User: How does an antibody grip a surface where exposed aromatic rings sit among arginines and glutamates, so that it must cover greasy patches without stranding charges? The target is a DUF2251 domain-containing protein from Micromonosporaceae.

Target sequence: MTVHIAGHDPQAPPVYCRRWNFRHHEPVEPLSADEAQARDLAGEPYAVIPAAPPSGVPDVVIEIAWDNGHAGVWFFDAYGRQCLHYSFRRSGEHLFLGGMTQWDYPDADAATLSGATCVTWFEFREDGSARRVISDDPARPRTVEDRTGVDVSTQWEPVPDFGKWDSLARWSRS

Starting antibody Fv: VH: QVQLQESGPGLVKPSQTLSLTCSFSGFSFISALIGVGWIRQPSGKGLEWLAYIRAFEYTVYNPSLKSRLTISKDTSKNQVSLKITSVTAADTAVYFCARADNGVTDYWGQGTLVTVSS VL: DIQMTQSTSSLSASVGDRVTITCRASQRLYGELAWYQQKPGKAVKLLIYYAKDLESGVPSRFSGSGSGTDYTLTISSLQQEDFATYFCQQSNNFPFTFGQGTKLEIK

Model: It has to match the chemistry patch by patch. All structures and binding effects here are computed, and only experiments could confirm them. HC and LC mark the antibody's heavy and light chains, and numbering is sequential along each chain.

User: What does LC N93T, in CDR-L3, do?

Model: It scores level with the baseline, our running best, which remains the starting design. LC Asn93 only grazes target Arg18, and threonine makes no lasting contact. LC Glu32 also loses its hydrogen bond to target Asn21, at no apparent cost.

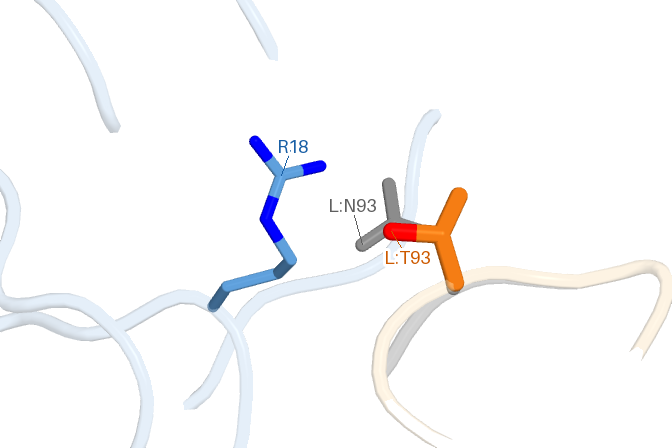
LC N93T beside target Arg18, with the old side chain gray, the new one orange and the target blue. Dashes in these pictures mark polar contacts in a single prediction; the text counts only contacts that most of the models share.

User: And HC I30F, in CDR-H1?

Model: The prediction is essentially unchanged, so isoleucine stays. It rests against target Val119 and Trp121. Phenylalanine also reaches target Val133, Ser135 and Arg142 and adds a backbone hydrogen bond to Thr101, but the wider footprint brings no advantage.

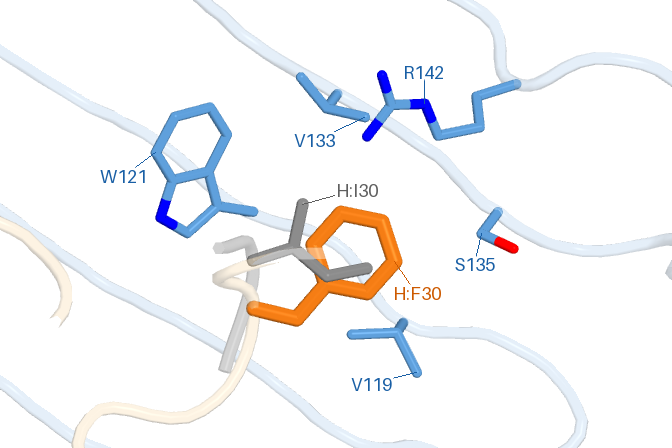
HC I30F with target Val119, Trp121, Val133, Ser135 and Arg142.

User: What about the framework mutation LC Y49L?

Model: It ties with the baseline and is set aside. Leucine lies against target Arg23 as tyrosine does, while LC Asp53 gains a salt bridge to that arginine. The ring appears dispensable.

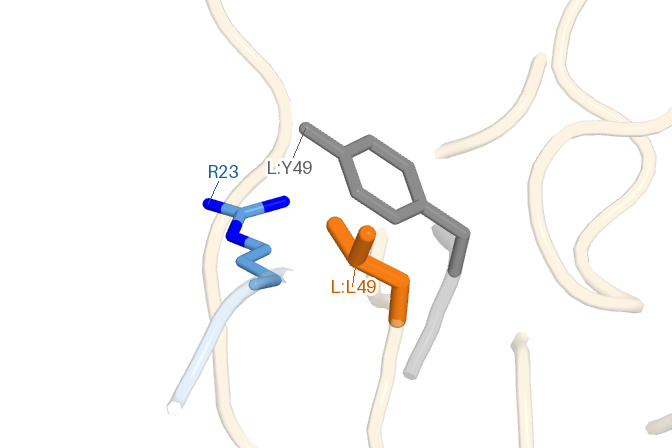
LC Y49L beside target Arg23.

User: And LC Y49T?

Model: The calculation has no preference, and tyrosine stays. The short threonine loses steady contact with target Arg23. Neighboring LC Tyr50 also leaves that arginine but gains a hydrogen bond to target Glu26, which may compensate.

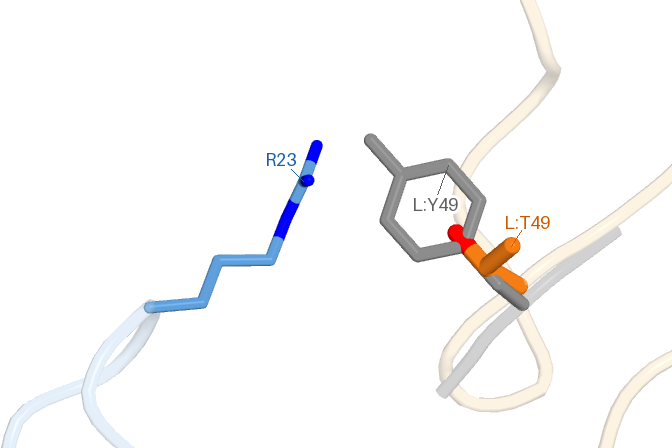
LC Y49T beside target Arg23.

User: How does LC Y30R, in CDR-L1, fare?

Model: It is a large predicted loss and is dropped. LC Tyr30 lies against target Glu29, so arginine might seem a natural partner. However, the variant cannot be placed reliably on the target, leaving no new contacts to explain the result.

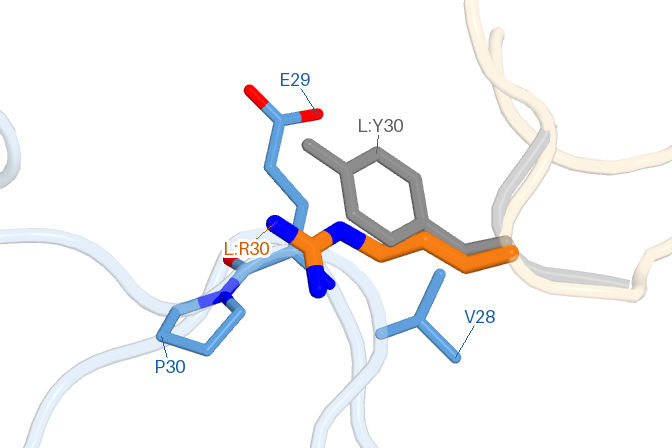
LC Y30R laid onto the baseline's pose, with target Val28, Glu29 and Pro30.

User: What happens with HC I30L?

Model: This round is a draw, so the baseline stands. Leucine covers target Val119 and Trp121 just as isoleucine does, consistent with their similar size and hydrophobicity. A salt bridge appears between HC Asp106 and target Arg23 without shifting the outcome.

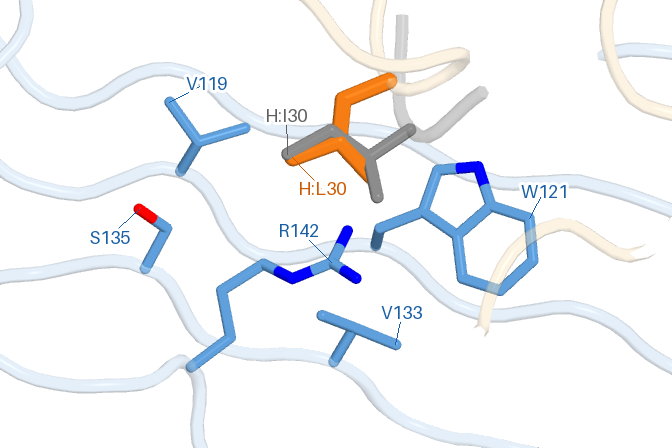
HC I30L with target Val119, Trp121, Val133, Ser135 and Arg142.

User: And LC N92L, in CDR-L3?

Model: It scores above the baseline and is carried forward. Asparagine hydrogen-bonds to target Arg18 through backbone and side chain, whereas leucine makes a packing contact. Arginine has a hydrocarbon stem, which may suit a nonpolar neighbor. Elsewhere, HC Glu57 gains a salt bridge to target Arg125, and LC Glu32 loses its bond to target Asn21.

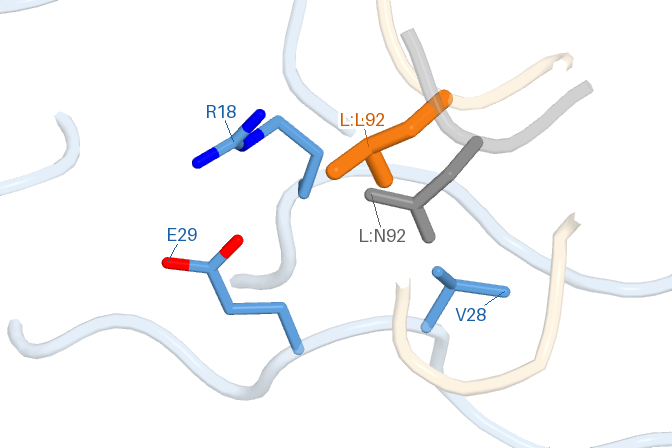
LC N92L with target Arg18, Val28 and Glu29.

User: What does LC Y30L do?

Model: The calculation disfavors it, so tyrosine stays. Leucine still touches target Glu29, although the salt bridge from HC Glu57 to target Arg125 disappears. Since arginine also loses here, tyrosine's flat ring or hydroxyl may supply something both replacements lack.

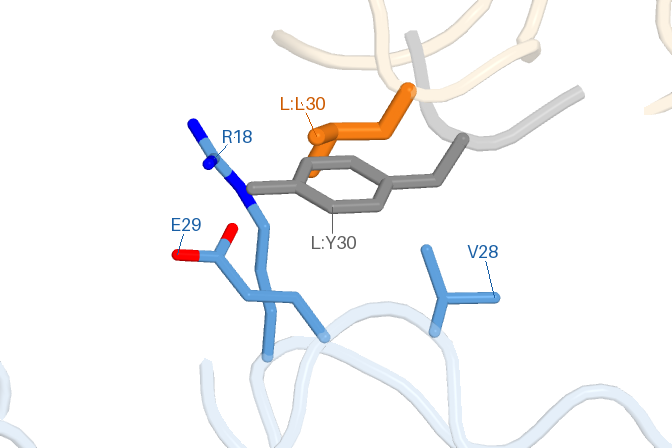
LC Y30L with target Arg18, Val28 and Glu29.

User: How about HC E57S, in CDR-H2?

Model: It scores about the same and is not adopted in this round. HC Glu57 pairs with target Arg125 but also sits near the like charge of target Glu123. Serine has no stable contact, so losing both attraction and repulsion may cancel out.

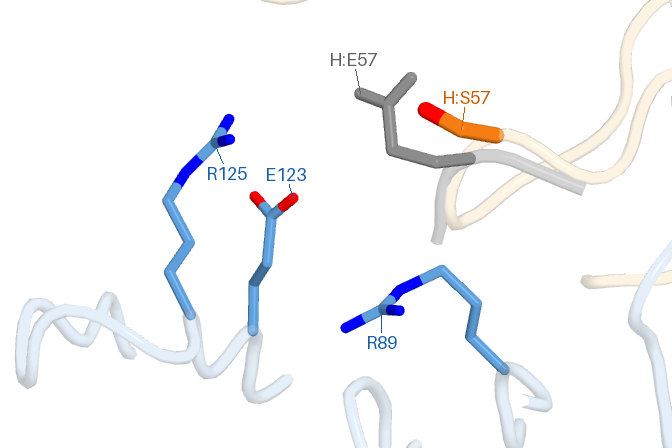
HC E57S with target Arg89, Glu123 and Arg125.

User: And HC I30L, now with LC Leu92 present?

Model: Again there is no clear predicted change, and the baseline holds. Either isomer sits against target Val119 and Trp121, and the other contacts are undisturbed.

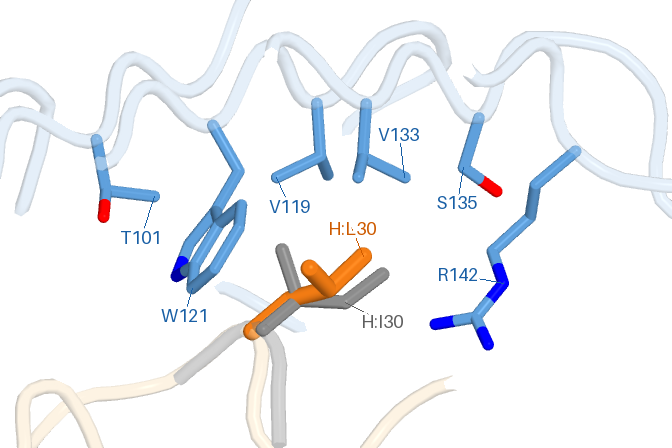
HC I30L with target Thr101, Val119, Trp121, Val133, Ser135 and Arg142.

User: What about HC I30L + HC S31N + HC E57S?

Model: Together they give a predicted gain and become the baseline. HC Leu30 keeps the contacts with target Val119 and Trp121, and HC Ser57 gives up glutamate's attraction and repulsion. HC Ser31 brushes target Trp103 and Leu113, while asparagine also skims Trp74. The other two mutations are neutral separately, which hints at HC Asn31, but it is not tested alone and these faint contacts explain little. The credit belongs to the combination.

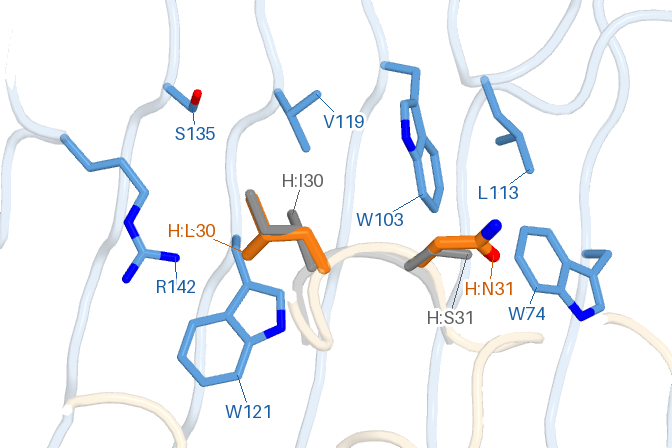
HC I30L + HC S31N with target Trp74, Trp103, Leu113, Val119 and Trp121.

User: How does HC L33M, in CDR-H1, compare?

Model: It comes out even, so leucine stays. Both side chains nestle against target Phe22 and Trp74, suggesting that this aromatic patch accepts either hydrophobic shape. Some contacts lapse elsewhere, including a hydrogen bond from HC Asn102 to target Arg19, without an evident penalty.

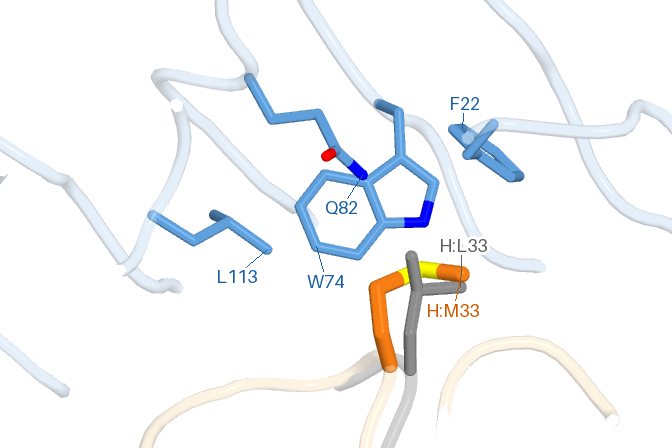
HC L33M with target Phe22, Trp74, Gln82 and Leu113.

User: And HC N31S + HC A100V + LC N93D?

Model: The set scores below the baseline and is discarded. LC Asp93 turns a hydrogen bond with target Arg18 into a salt bridge, but HC Ser31 loses asparagine's light contacts. HC position 100, in CDR-H3, has no steady target contact as alanine or valine. Hydrogen bonds from HC Thr59 to target Asn68 and from HC Asn102 to target Arg19 also vanish. No single mutation can be blamed, but the new salt bridge does not carry the set.

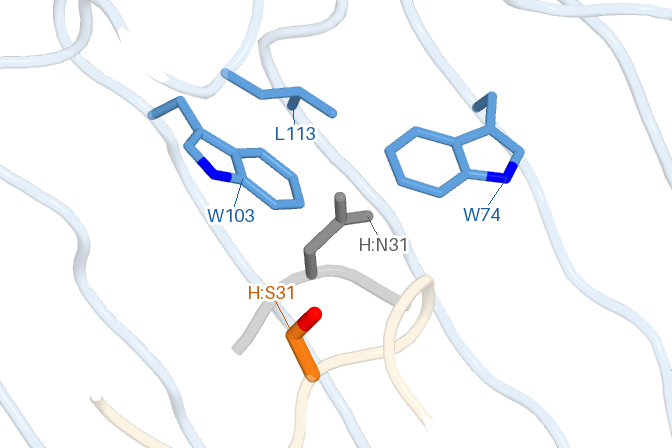
HC N31S with target Trp74, Trp103 and Leu113.

User: What does HC S28N, in CDR-H1, do?

Model: It is neither favored nor disfavored, and serine stays. Both small polar residues make only glancing contact with target Arg142, so there seems little to choose between them.

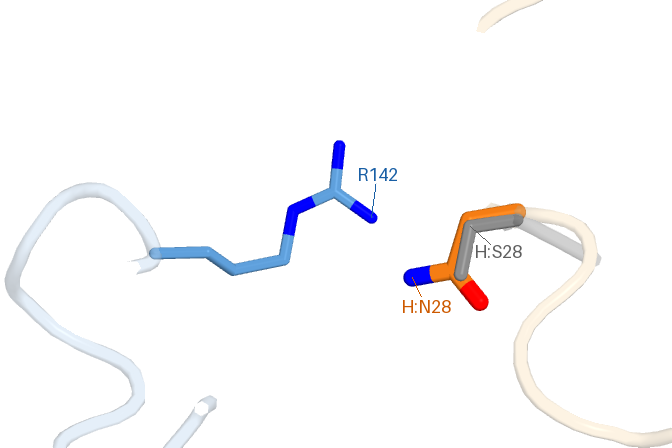
HC S28N beside target Arg142.

User: How about HC L30F + HC N31S + LC L92Y?

Model: That is a predicted loss, and none is kept. HC Phe30 spreads beyond target Val119 and Trp121 to Val133, Ser135 and Arg142, while HC Ser31 retains the same faint contacts as asparagine. LC Tyr92 stays against target Arg18, adding a backbone hydrogen bond to it and a hydrogen bond to target Glu29. However, HC Arg54 loses its salt bridge to target Glu63, and HC Tyr58 and HC Thr59 lose contacts with target Ala65 and Asn68. The larger rings may unsettle CDR-H2, though the reversion to serine could also contribute.

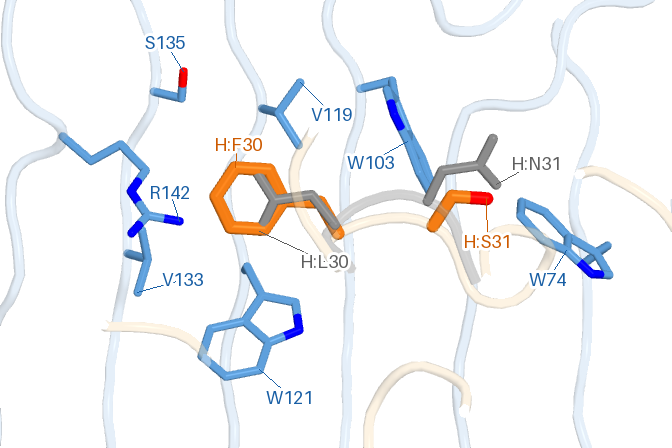
HC L30F + HC N31S with target Trp74, Trp103, Val119, Trp121, Val133, Ser135 and Arg142.

User: And HC N102D, in CDR-H3?

Model: It is favored by the calculation and joins the baseline. Asparagine hydrogen-bonds to target Arg19 and leans on Phe22. Aspartate, nearly the same shape but negatively charged, forms a salt bridge with target Arg19, stays against Phe22 and hydrogen-bonds to that residue's backbone. This pairing plausibly outweighs the contacts that HC Tyr58 and HC Thr59 lose with target Ala65 and Asn68.

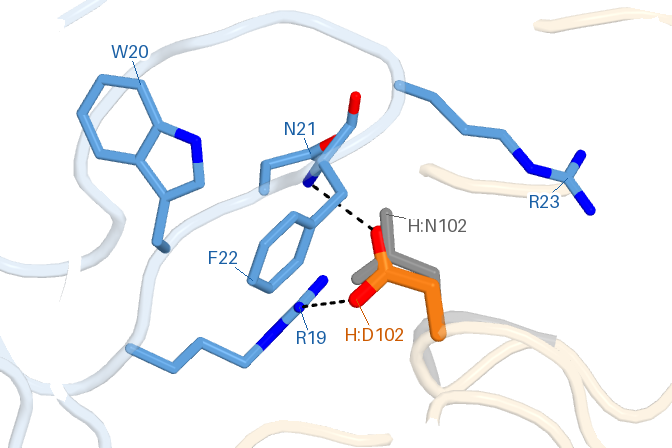
HC N102D with target Arg19, Trp20, Asn21, Phe22 and Arg23.

User: Which design is best overall?

Model: The one carrying HC I30L + HC S31N + HC E57S + HC N102D + LC N92L. It scores far above the start, and its interface is predicted with confidence.

Final sequence: VH: QVQLQESGPGLVKPSQTLSLTCSFSGFSFLNALIGVGWIRQPSGKGLEWLAYIRAFSYTVYNPSLKSRLTISKDTSKNQVSLKITSVTAADTAVYFCARADDGVTDYWGQGTLVTVSS VL: DIQMTQSTSSLSASVGDRVTITCRASQRLYGELAWYQQKPGKAVKLLIYYAKDLESGVPSRFSGSGSGTDYTLTISSLQQEDFATYFCQQSLNFPFTFGQGTKLEIK

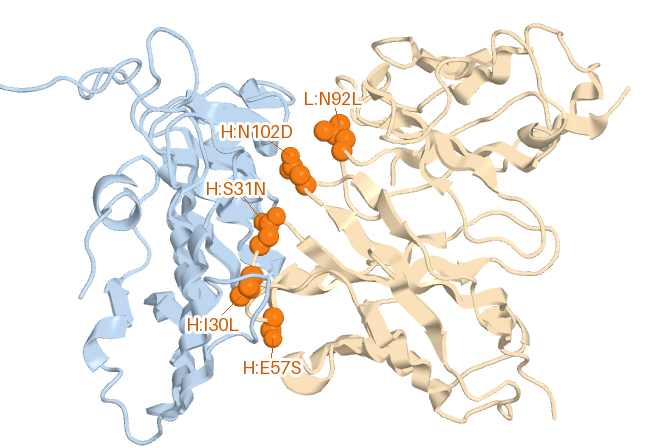
The final complex, with the target pale blue, the binder pale orange and side chains that differ from the start as orange spheres.

User: So what does this target want from a binder?

Model: The predictions favor hydrophobic cover over the target's exposed strands: HC Leu30 on Val119 and Trp121, HC Ala32 and HC Leu33 on Trp74, and HC Phe56 on Trp121. In the final model, complementary charges accompany that cover. HC Asp102 and LC Glu32 meet target Arg19, HC Asp101 meets target Arg23, and HC Arg54 meets target Glu63. Several of these positions are never varied, so their importance is inferred from structure.

The clearest predicted preferences are a short acidic side chain at HC 102, leucine at LC 92 against target Arg18, and tyrosine at LC 30. HC Asn31 is favored in company with HC Leu30 and HC Ser57, while HC 28, HC 33 and LC 49 tolerate the replacements tried. The calculations argue against arginine or leucine at LC 30, and against counting extra bulk or a new salt bridge as a gain without checking what the rest of the interface loses.